# Nanobody substitutions against a Geobacteraceae HPt domain-containing protein

The nanobody covers a mostly helical surface of an HPt domain-containing protein from Geobacteraceae. The main helix there runs from a charged patch through small and hydrophobic residues to a proline-rich tail.

Target sequence: MDNQYRIINQCLQLLKQSEMPTIKKLRVEIQLIQMKRLLLNDALPSEVRSGSCGEEVFEGLLHQMKGICCGGYDGEALSELMERISGMLSILGSEQASPPH

Starting nanobody: QLQLVESGGGLVQAGGSLRLSCTASGSYSAMGWFRQGPGKEREFVASITRNYSFTYYADSVKGRFTISRDNAKNTLYLQMNSLKSEDTAVYYCAAKPAPPGSFRFLHWGKGTRVTVSS

A model of the two together, with the target as the first chain:
Amino acid sequence: MDNQYRIINQCLQLLKQSEMPTIKKLRVEIQLIQMKRLLLNDALPSEVRSGSCGEEVFEGLLHQMKGICCGGYDGEALSELMERISGMLSILGSEQASPPH
Amino acid sequence: QLQLVESGGGLVQAGGSLRLSCTASGSYSAMGWFRQGPGKEREFVASITRNYSFTYYADSVKGRFTISRDNAKNTLYLQMNSLKSEDTAVYYCAAKPAPPGSFRFLHWGKGTRVTVSS
Repeated sequence: MDNQYRIINQCLQLLKQSEMPTIKKLRVEIQLIQMKRLLLNDALPSEVRSGSCGEEVFEGLLHQMKGICCGGYDGEALSELMERISGMLSILGSEQASPPH
Repeated sequence: QLQLVESGGGLVQAGGSLRLSCTASGSYSAMGWFRQGPGKEREFVASITRNYSFTYYADSVKGRFTISRDNAKNTLYLQMNSLKSEDTAVYYCAAKPAPPGSFRFLHWGKGTRVTVSS
């Protein structure tokens, strides 16, 4: 948990430094902040248990962000990043809904 | 209207294997499997995203379960190997709607029962 939170903060810093256009940075930032919020909810003794992603998933996100920061940016790279983040958010947020009985 | 139909559940001995299927009737951005064991809360098992096929696994199943899909059949699979008694649960197929906006798995199947006997 502490490491996952640290990784998201690193991703936010890399995003700030990247060449990505401002509006696209904001789109990614909003989702990373939401990911942070879901991680904090998992740390609380609440009635809703947040989902869990493995540490390797978070390391994969960080690796991708380093590539965008220091390598080439393009629309395909953004689409892939957004799908990765969306997939992670789906897992982290999935414990908030129950299936119909 | 997205509908999800699971199949493949049944009774299997510990150490055995079973393959679950889920057919979707429409578009999705991610699909996954969740399970609920007796007296337990529902838990995430595995998921896969539509375009780049990012996969995610719960630690309890990593190395034993494999999620995959067949885009031509719009069908999701869960290959379950080295089954243990703690894998006994109702397994639910779930889907995240196509964009925009939602992070949540909002569409759910009715579930398929898996029982692992020792």

All structures and binding changes here are computational predictions, not measurements. Numbering is sequential along each chain and follows no antibody scheme. Each candidate is built on and compared with the baseline, the best design so far.

## F54Y

F54Y, in the binder's CDR2 region, is expected to give a much weaker binder. Phenylalanine lies against target E80, E83 and R84, whereas the tyrosine variant has no reliable predicted placement. The added hydroxyl may not fit there.

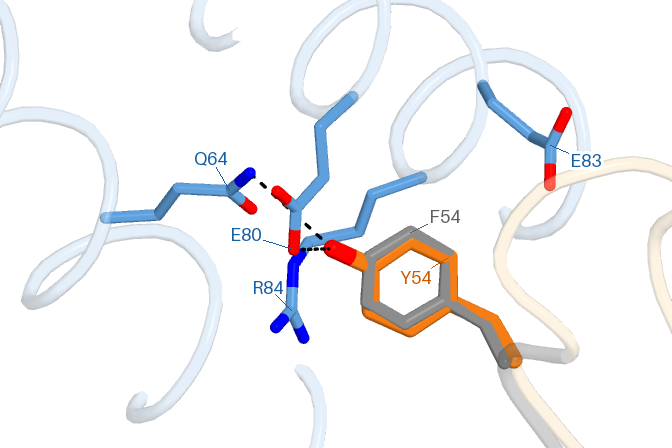
Binder F54Y near target E80, E83 and R84, with the old side chain gray, the new one orange and target residues blue. In every panel, a dashed line is a polar contact in that particular model; only those that persist from model to model count as bonds in the text.

## Y52H + S53F + F103H

With Y52H + S53F + F103H, a much weaker binder is expected. In the baseline, Y52 of CDR2 hydrogen-bonds to target E76, and F103 of CDR3 contacts target Q34 and L89. Smaller, more polar histidines may cover these patches poorly, but the complex is uncertain and no substitution can be singled out.

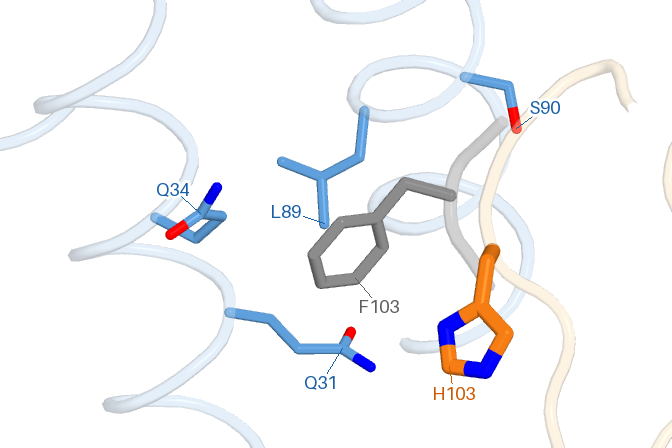
Binder F103H, overlaid on the baseline pose, near target Q34, L89 and S90.

## Y52G

The Y52G candidate is expected to bind far more weakly. The binder's tyrosine spans target E76, S79, E80 and E83, and without it no dependable binding mode emerges. Glycine probably sacrifices that packing while loosening the loop.

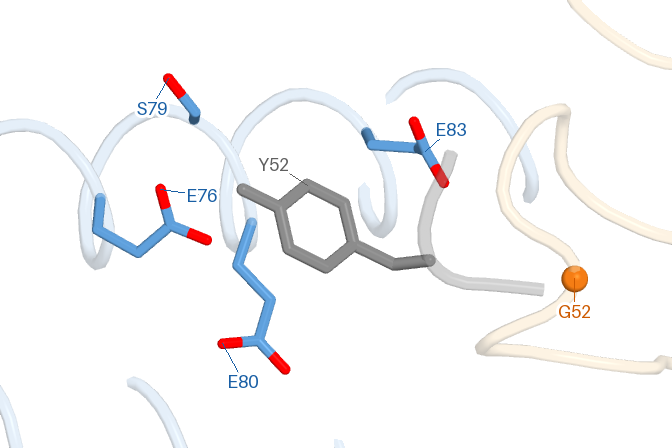
Binder Y52G, overlaid on the baseline pose, near target E76, S79, E80 and E83.

## S53G

S53G is expected to make a stronger binder and joins the baseline. Either residue only grazes target E83, so contacts do not explain the gain. Glycine may allow a CDR2 turn that other residues strain.

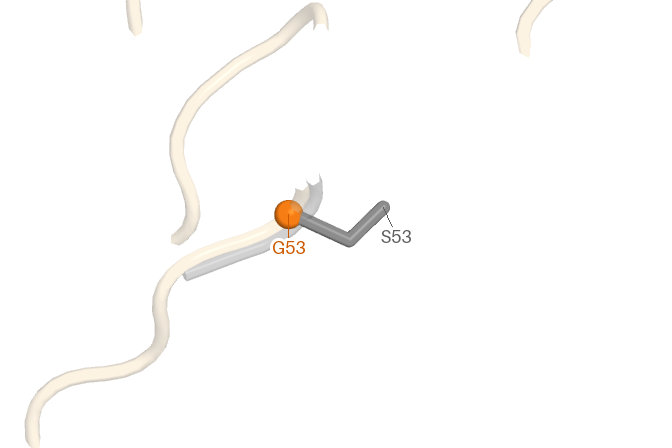
The binder's S53G substitution in close-up.

## K96L

A stronger binder is expected from K96L, at the start of CDR3, and it is carried forward. Lysine hydrogen-bonds to target S86 and S90, while leucine simply rests against S90. Binder F103 loses its backbone bond to target S90, but binder F44, K62 and F103 gain contacts with target S52, G51 and Q31, respectively. Partly burying lysine's charge may cost more than its hydrogen bonds repay.

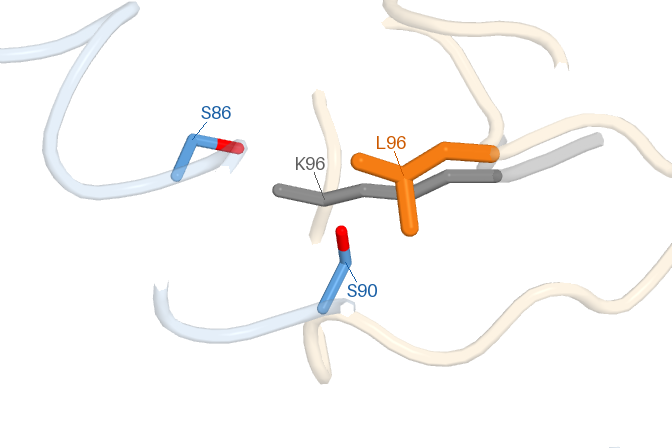
Binder K96L beside target S86 and S90.

## N51T + L96S + F103Y

N51T + L96S + F103Y is expected to be a stronger binder, and all three substitutions enter the baseline. Binder T51 preserves asparagine's hydrogen bonds to target E83, while binder S96 largely withdraws from target S90. Binder Y103 hydrogen-bonds to target Q34, reaches target L38 and restores the backbone bond to target S90. Tyrosine's ability to combine packing with polar contact is a plausible explanation, though its contribution is not isolated.

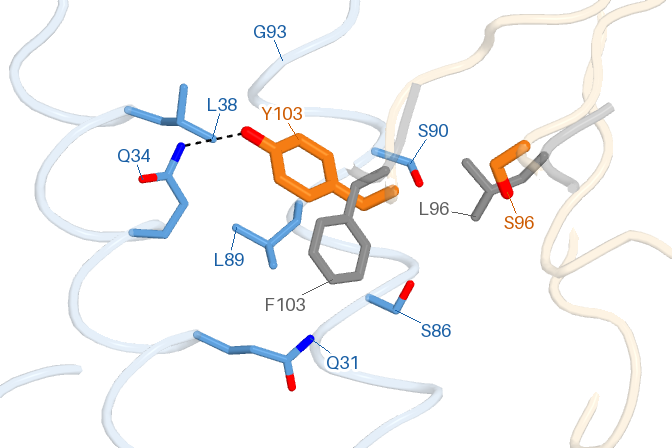
Binder F103Y and L96S near target Q34, L38, L89 and S90.

## S47Y + S96T + R104Y

Together, S47Y + S96T + R104Y are expected to weaken binding greatly. Binder Y47 settles against target S90 and I91, binder T96 bonds to target S90, and binder position 104 swaps its hydrogen bond from target Q96 to Q31. Meanwhile, binder Y103 loses target Q34 and L38. The added bulk may displace CDR3 from contacts worth more than the new ones.

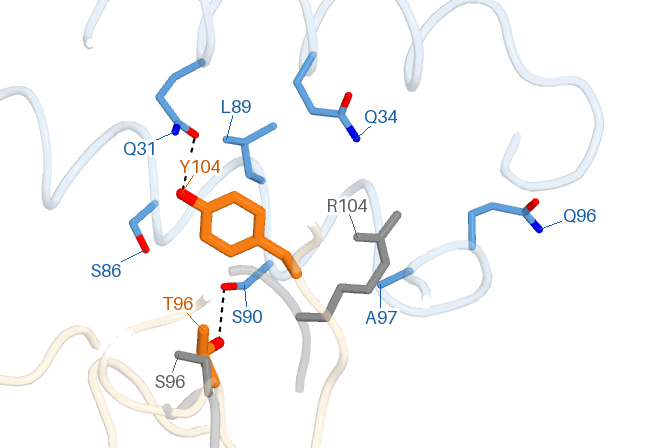
Binder R104Y and S96T near target Q31, S86, L89, S90 and Q96.

## R50G + F54I + F105M

R50G + F54I + F105M is expected to be a much weaker binder. Binder position 50 remains peripheral, but I54 lacks the ring's contact with target E80, and binder M105 trades target I91 for S94. Binder Y103 also loses its hydrogen bonds. Removing aromatic packing from both loops may be responsible, although the effects cannot be separated.

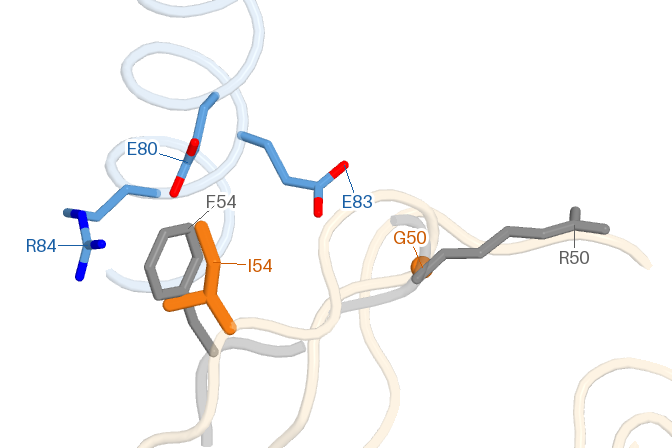
Binder F54I and R50G near target E80, E83 and R84.

## T49Y

For T49Y in CDR2, the expectation is a far weaker binder. Threonine both touches and hydrogen-bonds to target E83, while the tyrosine variant cannot be placed with confidence. A large ring probably lacks room so near the helix.

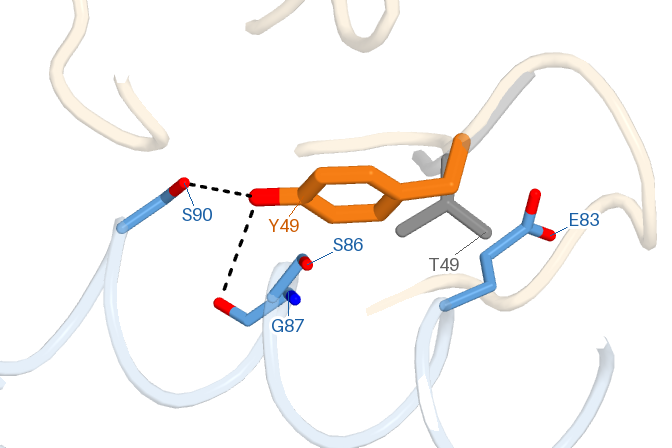
Binder T49Y near target E83, S86, G87 and S90.

## Y56S

Y56S, just beyond CDR2, is expected to weaken the binder sharply. Tyrosine covers target V57, G87, M88 and I91 and hydrogen-bonds to the backbone of target R84. Serine scarcely reaches the target, presumably leaving this hydrophobic patch unfilled. Binder W108 also loses contact with target P99.

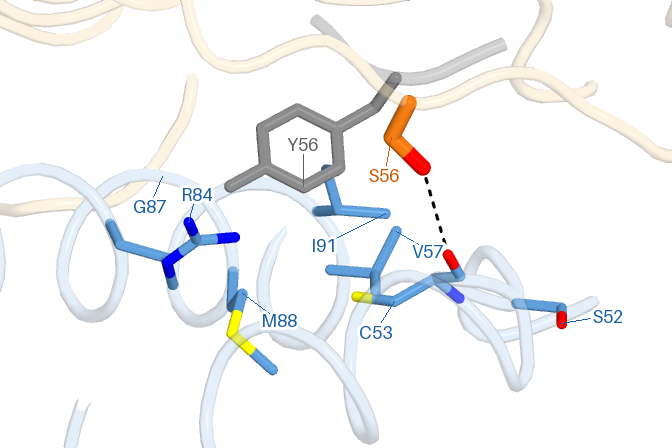
Binder Y56S near target V57, R84, G87, M88 and I91.

## T51R

T51R is expected to bind about as well as the baseline, which stays unchanged. Arginine keeps the backbone bond to target E83 but exchanges threonine's side-chain bond for a salt bridge with target E76. These changes may roughly cancel.

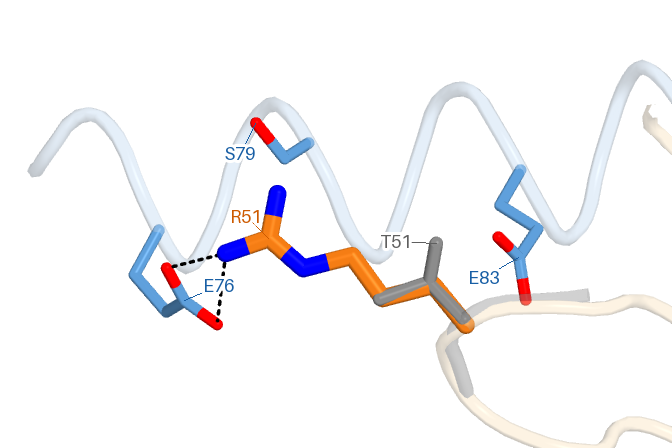
Binder T51R near target E76, S79 and E83.

## G53P

With G53P, the nanobody is expected to be a weaker binder. Glycine's marginal contact with target E83 disappears, although binder R50 gains a backbone bond to that residue. Proline's restricted backbone may resist the turn that glycine allows.

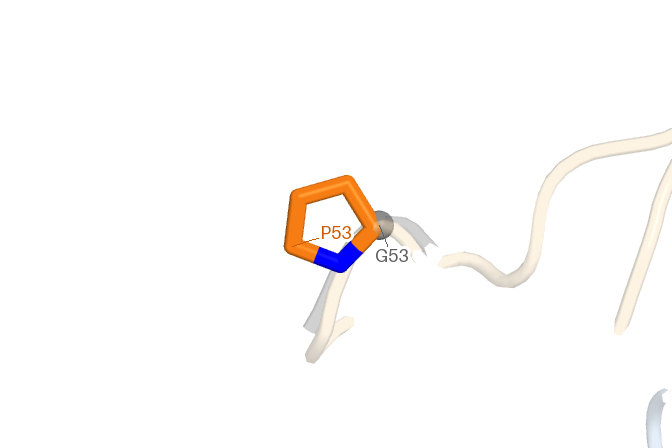
The binder's G53P substitution in close-up.

## T51K

Essentially unchanged binding is expected for T51K, so threonine stays. Like arginine, lysine forms a salt bridge with target E76 and retains only the backbone bond to target E83. An exposed ion pair may offer little over the hydrogen bond it replaces.

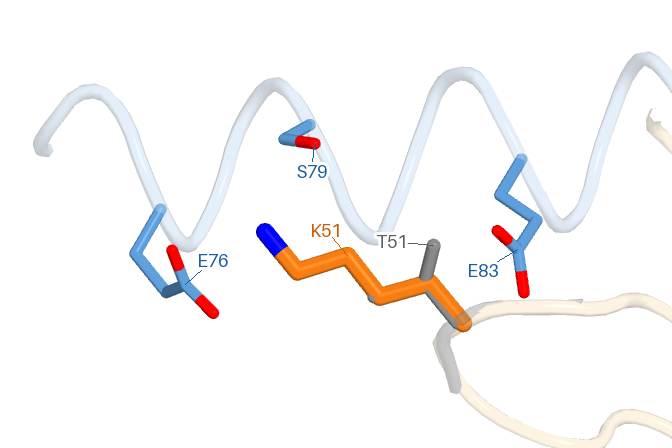
Binder T51K near target E76, S79 and E83.

## F54S + S96I + Y103I

F54S + S96I + Y103I is expected to be a far weaker binder. It removes the rings lying against target E80, E83 and R84 and against target Q34, L38 and L89, while adding bulk near target S90. Lost packing is a likely cause, but there is no trustworthy complex to inspect.

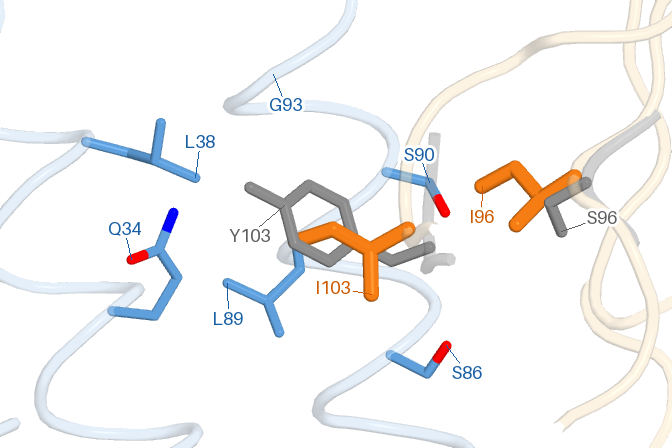
Binder Y103I and S96I, overlaid on the baseline pose, near target Q34, L38, L89 and S90.

## S47D + T49H + F105M

Much weaker binding is expected from S47D + T49H + F105M. In the baseline, binder S47 and F105 adjoin target I91, and binder T49 bonds to target E83. The candidate's placement is unresolved. A charge beside a hydrophobic residue, crowding by histidine or the missing phenyl ring could each contribute.

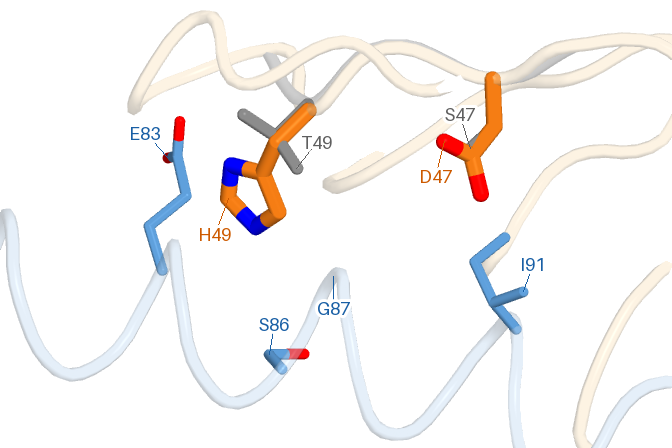
Binder S47D and T49H, overlaid on the baseline pose, near target E83, G87 and I91.

## G53Y

G53Y is expected to yield a weaker binder. Like glycine, tyrosine only brushes target E83. Elsewhere, binder R42 gains contacts with target S94 and A97, but binder E43 approaches the like-charged target E47. Repulsion may contribute, though a backbone preference for glycine would also explain the serine and proline results.

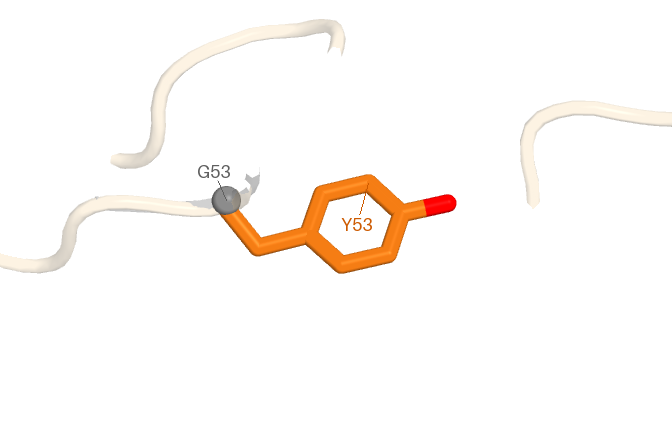
The binder's G53Y substitution in close-up.

## T49N

The T49N candidate is expected to be a much weaker binder. Asparagine still lies against target E83 but bonds to its backbone instead of its side chain. Alongside the tyrosine and histidine candidates, this suggests that threonine's compact shape and hydroxyl placement both matter.

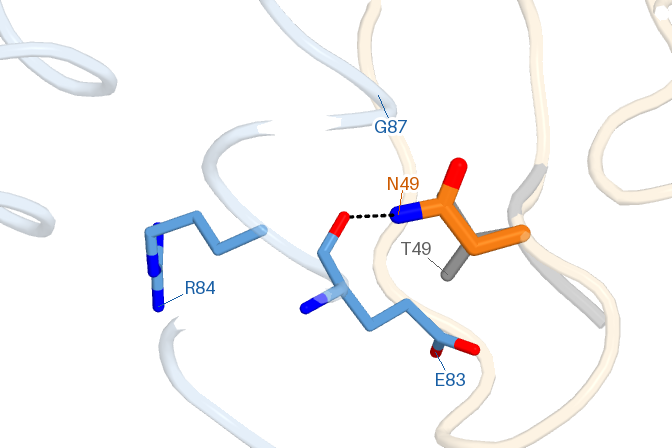
Binder T49N near target E83, R84 and G87.

## The final design and what the target wants

The best design is N51T + S53G + K96S + F103Y relative to the start. It is expected to be a much stronger binder than the starting nanobody, and its interface is predicted with confidence.

Final sequence: QLQLVESGGGLVQAGGSLRLSCTASGSYSAMGWFRQGPGKEREFVASITRTYGFTYYADSVKGRFTISRDNAKNTLYLQMNSLKSEDTAVYYCAASPAPPGSYRFLHWGKGTRVTVSS

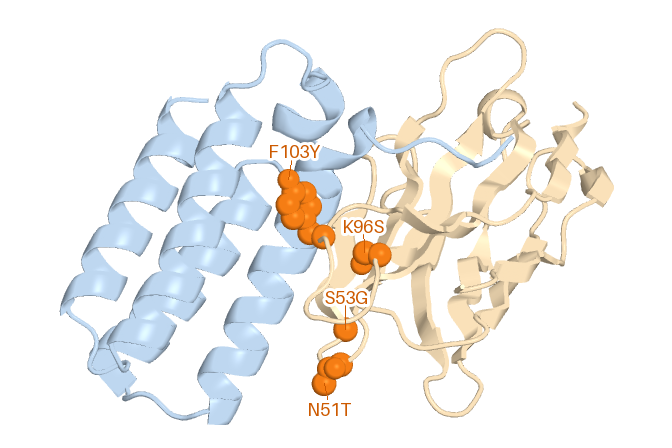
The final complex, with the target pale blue, the binder pale orange and side chains that differ from the start as orange spheres.

At the charged end of the helix, the predictions favor surrounding target E83 with a compact hydrogen-bond donor, binder T49, and the rings of binder Y52 and F54. Binder position 53 does best as glycine, while position 51 accepts threonine, arginine or lysine.

Farther along, they favor aromatic coverage: binder Y56 over target V57, G87, M88 and I91, and binder Y103 against target Q34, L38 and L89. Binder F44 and F105 also meet target I91, and binder W108 lies along the tail, though the individual contributions of these three and of Y103 are untested. At binder position 96, the favored designs carry uncharged leucine or serine.

The predictions argue against enlarging binder position 49, adding a hydroxyl at 54, removing the rings at 52 or 56, or buying new contacts at the expense of those made by binder Y103.